Nanobody substitutions against a bacterial CBS domain protein

The target is a bacterial CBS domain-containing protein: MGGYDAAAIRQLVEHSAAAGTLDRQNHEALAGALDLQTLTLGDLLPQGQHPVKVAPDADVEAVQNAAACSGHLRILVQPDHTPESVPGVVHVRDTLTMEPSAPIQPLIQQALTLPSTTPLHEALASMRRNSRQLAAVTQDNRFTGVVTLTDVLRGVLPRAA

The starting binder is a nanobody, numbered sequentially along its chain: QVQLVESGGGSVQAGGSLRLSCAASGYADYIPRMAWFRQAPGKGDERVAVIRRYNGETNYADSVKGRFTISQDNAKNTVYLQMNSLKPEDTALYYCASKSIPPGRPLETNWGQGTQVTVSS

In silico complex, binder last:
């Protein structure tokens, strides 16, 4: 009786791969197939999460309280009755020398606004070009949420093997 | 750490239907994509269907278009695969995958262990 022939050995290897053992060890190759669509800002809008915000007629104390409770330094400004309008932004540091009852309207800055369809690499470039750590995201010109530069980076950068 | 658990597999005759479920547990800041893959005997893996979770946009392999439907229940963190007009060539191990962004970490891919679907003539 001769030794194993190459055809019999090849069939055994092919049978093991067909049983799925080898394919599960190749999860990295399969992960590439999952990326057939480019990630966009819409992909970073968590469900049920609402940004921390105050009304435009709020005072400095309201902004400082919102920041203290949330841990966020950038507070959105939006009317309560128009949750789909594009918000403004107040940075808490700009309130530090003001009276608690002072109006916030002079401190409101326009948010960098990007469509939800914006690819993450374009969003990153825009946020860096504009020196912004936060962007408002719109869908059909309606405000749908915010993303941070950190979140955009986490969605662009691949995890090491 | 997102973990994925599939269910709903089994045996069915050709022309029949099955509904698979994939429940995601654990926490992530975002789960942008969920997908179904299958591995048939003697074949490599095939991406069957993908859903973009925030808006429900879908994409299908040509081999299943018109017969399979991916859907989601975001309140339960679950995606489904409705498989109609099943054929013997649909026999495979079906498993789900997600792209997720865990707290403080970059985008990663998570894989389920799979559920067997057998379609007899």

All structures and binding effects here are computed predictions rather than laboratory measurements.

Problem. The starting binder is the first template. A variant has valine in place of Asp29 in CDR1, with valine in place of Gly104 and glycine in place of Arg105 in CDR3. All three originals meet target Arg154, through a salt bridge, a grazing contact and a backbone hydrogen bond respectively. What happens to binding?

Solution. Predicted binding is reduced, and no reliable pose emerges. The combined changes may disturb the hold on Arg154, but none can be blamed individually.

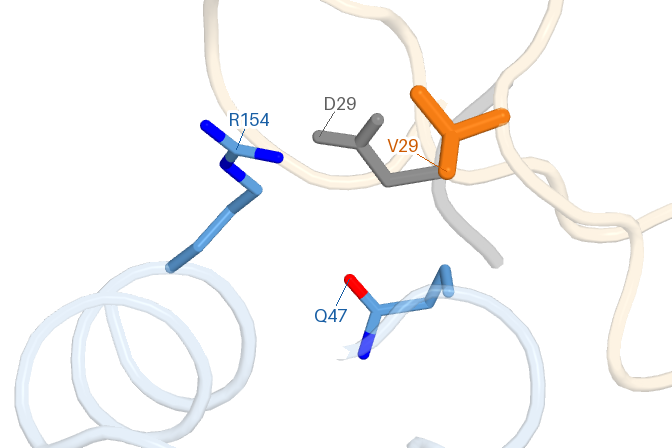
Valine in place of Asp29 near target Gln47 and Arg154, with the old side chain gray, the new one orange and target residues blue. The close-ups each come from a single predicted structure, whose polar contacts are dashed; the text counts only contacts that most of the models share.

Problem. Consider tryptophan in place of Asp29, histidine in place of Tyr30 and glutamine in place of Glu108. Asp29 pairs with target Arg154, while Tyr30 rests on target Leu44, Pro46 and Asp151, hydrogen-bonding to the last. Glu108, in CDR3, has no lasting contact. How does this variant compare?

Solution. Computed binding goes down, leaving the pose uncertain. Smaller, more polar histidine may cover the leucine and proline less well, though its effect is not isolated.

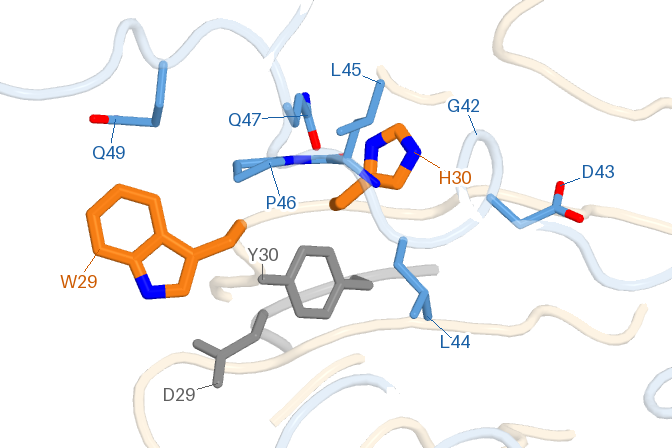
Histidine in place of Tyr30 and tryptophan in place of Asp29, near target Leu44, Pro46 and Gln47.

Problem. CDR3 takes glutamate in place of Pro102, asparagine in place of Leu107 and methionine in place of Thr109. The backbones of Pro102 and Leu107 hydrogen-bond to target Arg154. Leu107 also touches target Leu39, and Thr109 touches target Ala31. What follows?

Solution. Predicted affinity is lower, without a dependable pose. Losing proline's rigidity and leucine's nonpolar surface could both contribute.

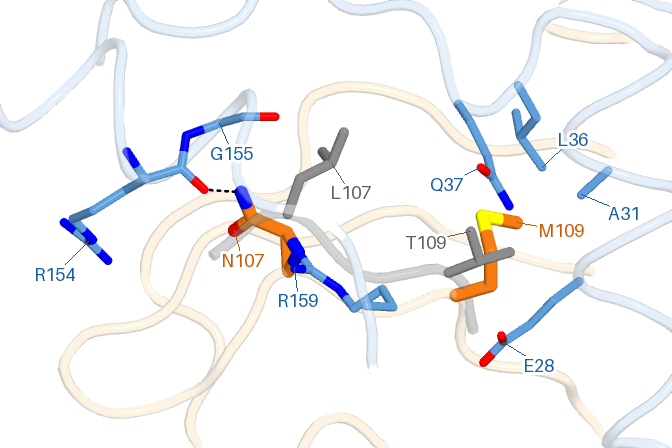
Asparagine in place of Leu107 and methionine in place of Thr109, near target Ala31 and Arg154.

Problem. Take valine in place of Pro32 (CDR1), glutamine in place of Lys99 and leucine in place of Pro106 (both CDR3). Pro32 lies against target Asp43, Lys99 touches target Leu34 and pairs with Asp35, and Pro106 brushes target Arg154 and Leu157. What is the net effect?

Solution. Predicted binding is essentially unchanged, so the template stays. Val32 adds target Leu39, Gln99 hydrogen-bonds to target Asp35, and Leu106 sits more fully against its neighbors. Meanwhile, binder Arg33 switches its salt bridge from target Asp43 to Asp35, and binder Pro102 loses its hydrogen bond. Gains and losses apparently cancel.

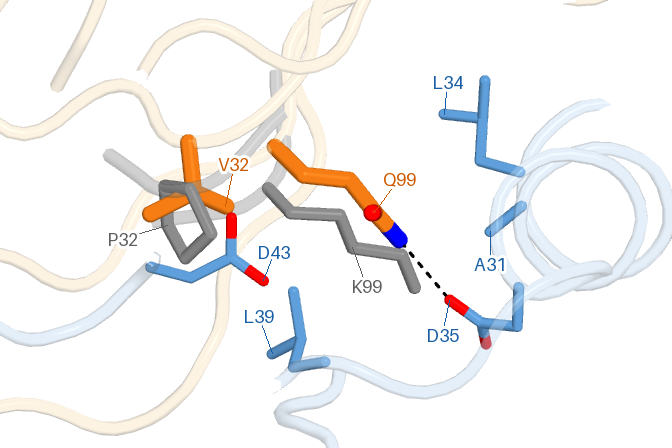
Glutamine in place of Lys99 and valine in place of Pro32, near target Asp35, Leu39 and Asp43.

Problem. Ile101 in CDR3 leans on target Arg154. What does tyrosine in place of Ile101 do alone?

Solution. It is predicted to weaken binding, and the binder cannot be placed with confidence. The larger ring may not fit this template's arrangement.

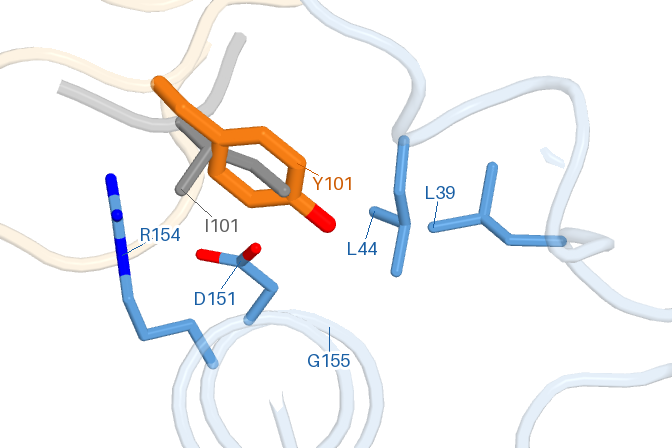
Tyrosine in place of Ile101, near target Leu39, Leu44 and Arg154.

Problem. Asparagine in place of Asp29 keeps the shape but removes the charge that pairs with target Arg154. Does that matter?

Solution. Predicted affinity is about the same, although the pose is doubtful. This tentatively suggests that the salt bridge contributes little. The template is kept.

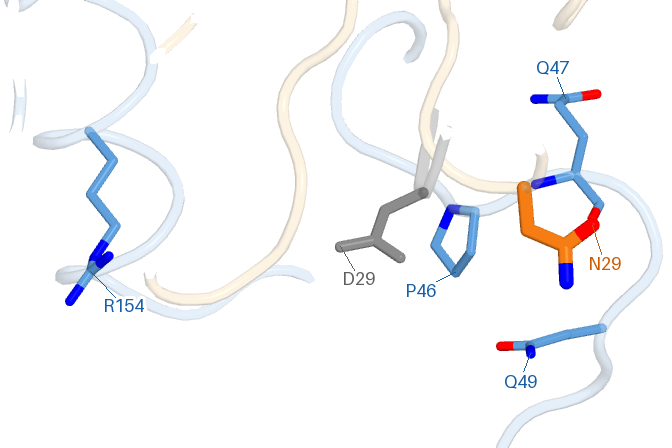
Asparagine in place of Asp29, near target Gln47 and Arg154.

Problem. A variant combines glycine in place of Asp29, arginine in place of Leu107 and isoleucine in place of Glu108. Asp29 and Leu107 both engage target Arg154, Leu107 also meets target Leu39, and Glu108 has no steady partner. Which way does binding move?

Solution. Computed binding goes down, and no trustworthy pose results. A positive charge near Arg154, replacing a nonpolar contact, is one possible cause.

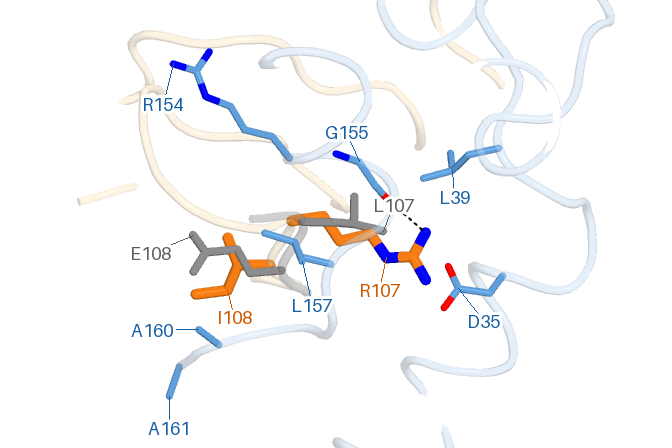
Arginine in place of Leu107 and isoleucine in place of Glu108, near target Leu39 and Arg154.

Problem. Tyr54 in CDR2 lies over target Gly42 and Asp43. How does isoleucine in place of Tyr54 fare?

Solution. Predicted binding is reduced, with the pose unresolved. A flat ring probably covers the backbone exposed at a glycine better than a branched side chain can.

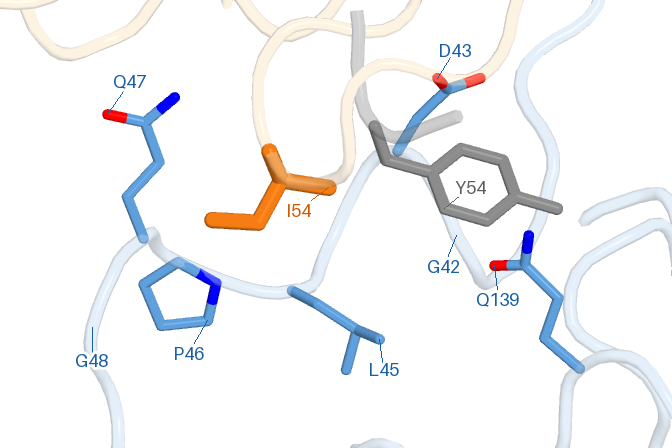
Isoleucine in place of Tyr54, near target Gly42 and Asp43.

Problem. Gly104 only skims target Arg154. What comes of tryptophan in place of Gly104?

Solution. Predicted affinity is lower, and no convincing pose is found. The loop may need glycine's flexibility or lack room for so large a ring.

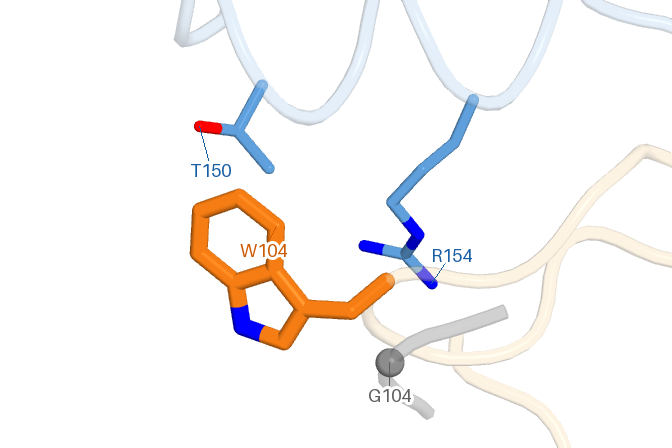
Tryptophan in place of Gly104, laid onto the template's pose near target Thr150 and Arg154.

Problem. Consider alanine in place of Pro32, phenylalanine in place of Arg33 and arginine in place of Pro103. In CDR1, Pro32 touches target Asp43, while Arg33 forms a salt bridge with it, contacts target Leu39 and hydrogen-bonds to the backbone of target Gln37 and Thr38. Pro103, in CDR3, grazes target Arg154. What is the result?

Solution. Predicted binding is greatly improved, and this variant becomes the template. The pose shifts, with Ala32 still on target Asp43 and Phe33 against target Gln37, Leu39 and Asp43. Arg103 pairs with target Asp151 and hydrogen-bonds to the backbone of target Val146. Binder Arg53 and Asn74 gain hydrogen bonds to target Gln47, and binder Tyr54 reaches target Gln139, while binder Ile101 and Pro102 leave target Arg154. Aromatic packing and the new polar contacts plausibly outweigh the losses, but the substitutions cannot be credited separately.

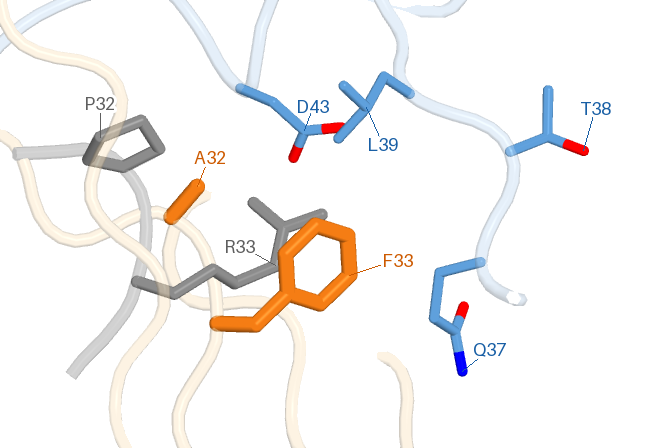
Phenylalanine in place of Arg33 and alanine in place of Pro32, near target Gln37, Leu39 and Asp43.

Problem. The backbone of binder Leu107 now hydrogen-bonds to target Arg159. What does isoleucine in place of Leu107 do?

Solution. It is predicted to strengthen binding and is carried forward. The pose moves again: Ile107 rests against Arg159, and the backbone of binder Arg105 bonds to target Arg154. Binder Tyr95 and Ile101 lose contact with target Leu22 and Asp43 respectively. Branching nearer the backbone may favor a better loop shape, though the contacts alone do not explain the gain.

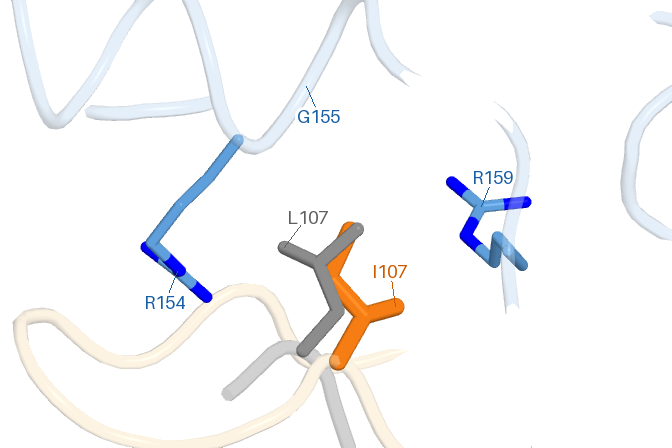
Isoleucine in place of Leu107, near target Arg154, Gly155 and Arg159.

Problem. Take phenylalanine in place of Tyr30, threonine in place of Arg52 (CDR2) and lysine in place of Arg105. Tyr30 touches target Pro46 and hydrogen-bonds to Gln49. Arg52 pairs with target Asp43 and bonds to the backbone of Thr38, while Arg105's backbone bonds to target Arg154. How does binding respond?

Solution. Computed binding goes down sharply, with no credible pose. Short, neutral threonine cannot reproduce Arg52's salt bridge, making it a likely contributor, although Tyr30's hydroxyl is also gone.

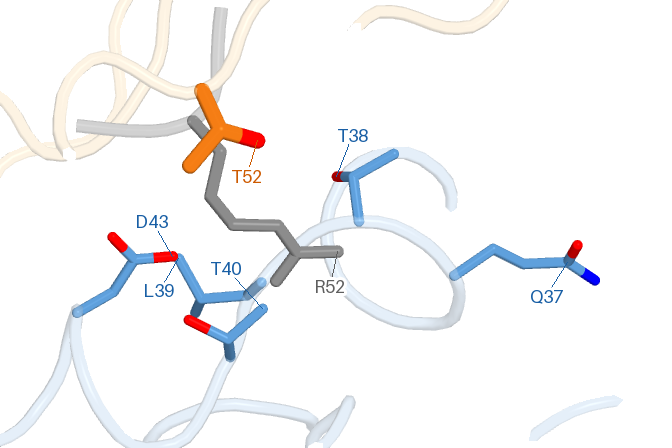
Threonine in place of Arg52, near target Thr38 and Asp43.

Problem. A variant has valine in place of Asp29, leucine in place of Tyr54 and valine in place of Pro106. Asp29 now hydrogen-bonds to target Gln47 and Gln49. Tyr54 covers target Gly42, Asp43, Ser116 and Gln139, bonding to Thr40 and the Ser116 backbone. Pro106 hardly meets target Arg154. What happens?

Solution. Predicted affinity is much lower, and the pose is unreliable. Leucine lacks tyrosine's ring and hydroxyl, a plausible cause given the earlier isoleucine result, but the valines may share responsibility.

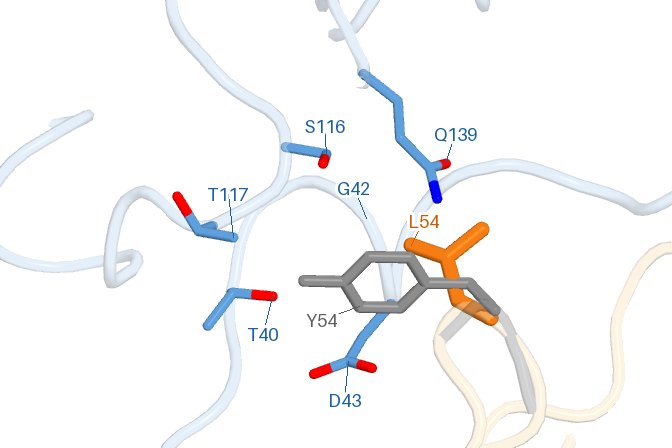
Leucine in place of Tyr54, laid onto the template's pose near target Thr40, Gly42, Ser116 and Gln139.

Problem. CDR3 receives leucine in place of Lys99, tyrosine in place of Ile101 and proline in place of Thr109. Lys99 touches target Leu34 and pairs with Asp35, Ile101 now contacts target Leu39 and Leu44, and Thr109 meets target Ala31. How does this combination fare?

Solution. Predicted binding is improved, making this the template. In a shifted pose, Leu99 lies on target His27, Leu30 and Ala31. Tyr101 keeps both leucines and adds His27, and Pro109 spans target Gln25, Asn26, His27 and Leu30. Binder framework residues Asp45 and Trp111 lose Leu30 and His27 respectively. Nonpolar cover on this helix probably repays the lost salt bridge. Tyr101 alone lowered predicted affinity in the starting binder, so its value may depend on its surroundings, or the other substitutions may supply the gain.

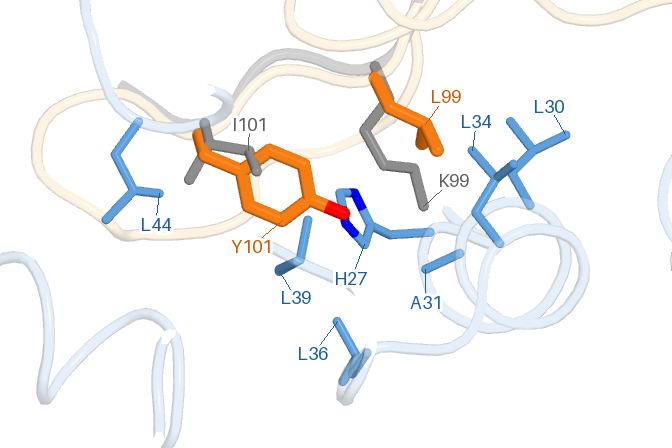
Leucine in place of Lys99 and tyrosine in place of Ile101, with the old binder laid onto the new pose near target His27, Leu30, Leu39 and Leu44.

Problem. Consider glycine in place of Tyr54, glutamate in place of Arg103 and serine in place of Glu108. Tyr54 retains its contacts around target Thr40, Gly42, Ser116 and Gln139. Arg103's backbone now bonds to target Arg154, and Glu108 touches target Gln25. What follows?

Solution. The variant is predicted to weaken binding greatly. Gly54 merely brushes target Gln47, Glu103 sits near the similarly charged target Asp151, and Ser108 has no stable contact. Binder Pro109 loses target Leu30, while Gly104 gains a backbone bond to Asp151. The vacated tyrosine site and charge repulsion probably both cost.

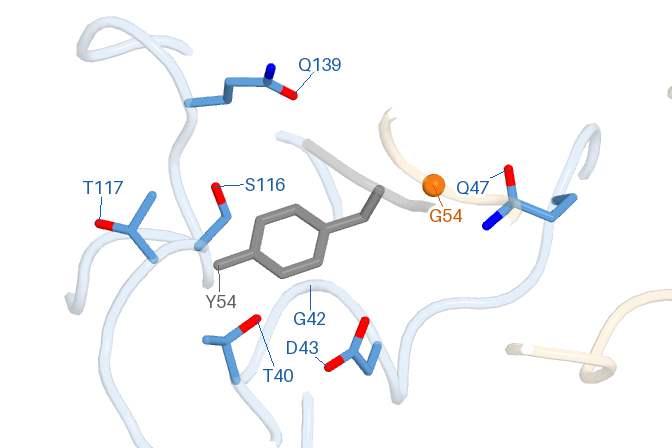
Glycine in place of Tyr54, near target Thr40, Gly42, Gln47 and Gln139.

Problem. Arg52 still bonds to the backbone of target Thr38 and pairs with target Asp43. What does proline in place of Arg52 do?

Solution. Predicted binding is strongly reduced, and no firm pose remains. Proline can make neither interaction and may also distort CDR2. The result fits the earlier variant containing threonine here.

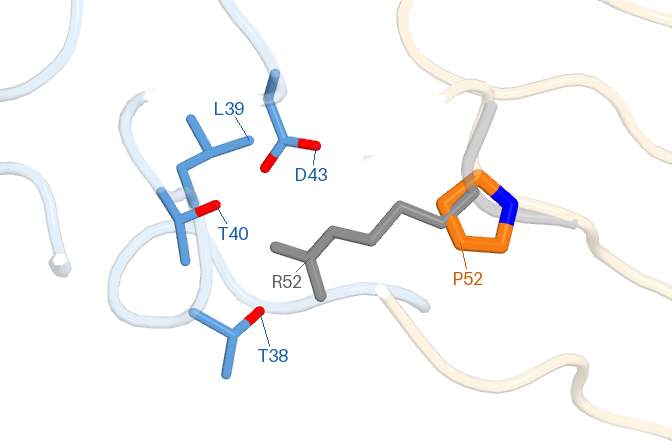
Proline in place of Arg52, laid onto the template's pose near target Thr38 and Asp43.

Problem. Asp29 makes a backbone-to-backbone hydrogen bond with target Gln47 and another hydrogen bond with target Gln49. How does tyrosine in place of Asp29 compare?

Solution. Predicted binding is effectively unchanged, and the template stands. Tyr29 preserves the backbone bond and rests against Gln49, while binder Arg103 comes near the positive target Arg154. Packing seems able to stand in for the lost hydrogen bond.

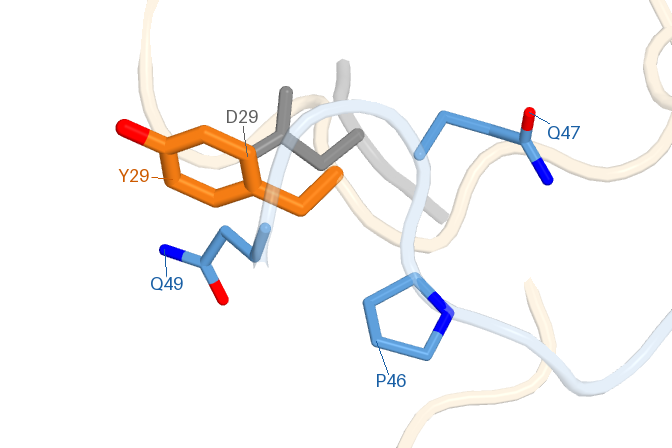
Tyrosine in place of Asp29, near target Pro46, Gln47 and Gln49.

Problem. Take glutamine in place of Tyr54, valine in place of Tyr101 and aspartate in place of Gly104. Tyr54 sits among target Thr40, Gly42, Asp43, Ser116 and Gln139. Tyr101 covers target His27, Leu39 and Leu44, and Gly104 bonds backbone to backbone with target Gly155. What is the effect?

Solution. Computed binding goes down steeply, with no well-supported pose. Removing two rings likely sacrifices packing, and aspartate may strain the loop, but their shares are unknown.

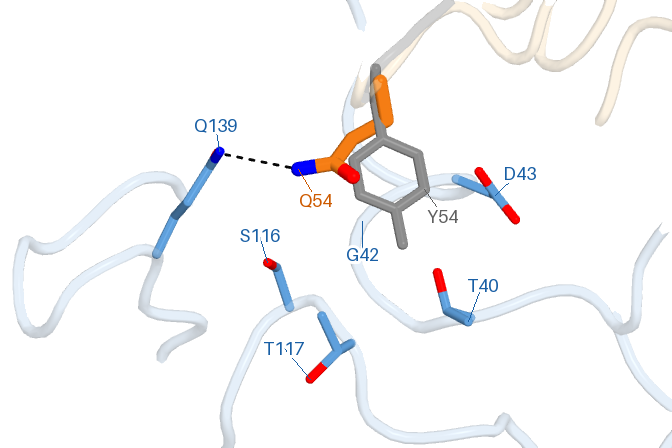
Glutamine in place of Tyr54, near target Thr40, Gly42, Ser116 and Gln139.

The best design carries Ala32, Phe33, Leu99, Tyr101, Arg103, Ile107 and Pro109, with a confidently modelled interface and much higher predicted affinity than the start: QVQLVESGGGSVQAGGSLRLSCAASGYADYIAFMAWFRQAPGKGDERVAVIRRYNGETNYADSVKGRFTISQDNAKNTVYLQMNSLKPEDTALYYCASLSYPRGRPIEPNWGQGTQVTVSS

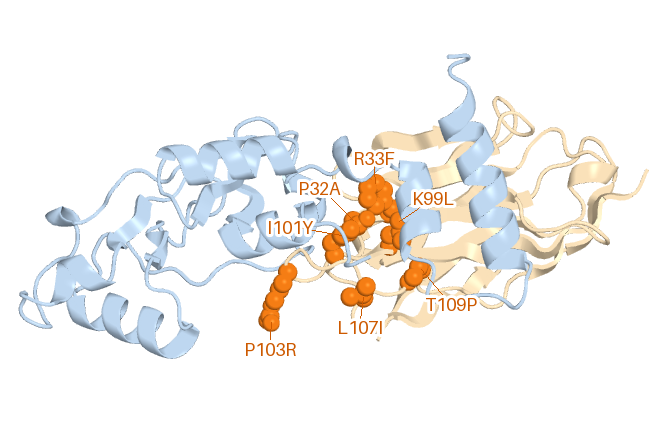
The whole final complex, with the target pale blue, the binder pale orange and side chains that differ from the start as orange spheres.

Against this target, the predictions favor two CDR2 anchors: arginine at binder position 52, reaching target Thr38 and Asp43, and tyrosine at 54, offering a ring and hydroxyl to the site around target Thr40, Gly42, Ser116 and Gln139. They also favor nonpolar cover, with Ala32 and Phe33 near target Leu39 and Asp43, and Leu99, Tyr101 and Pro109 over target His27, Leu30, Leu39 and Leu44, although each set was favored only as a group. Isoleucine is preferred to leucine at binder position 107, whose backbone ends up bonded to target His27, while position 29 tolerates some variety. The predictions discourage replacing Arg52, Tyr54 or Gly104 and, less certainly, putting a negative charge at binder position 103 beside target Asp151.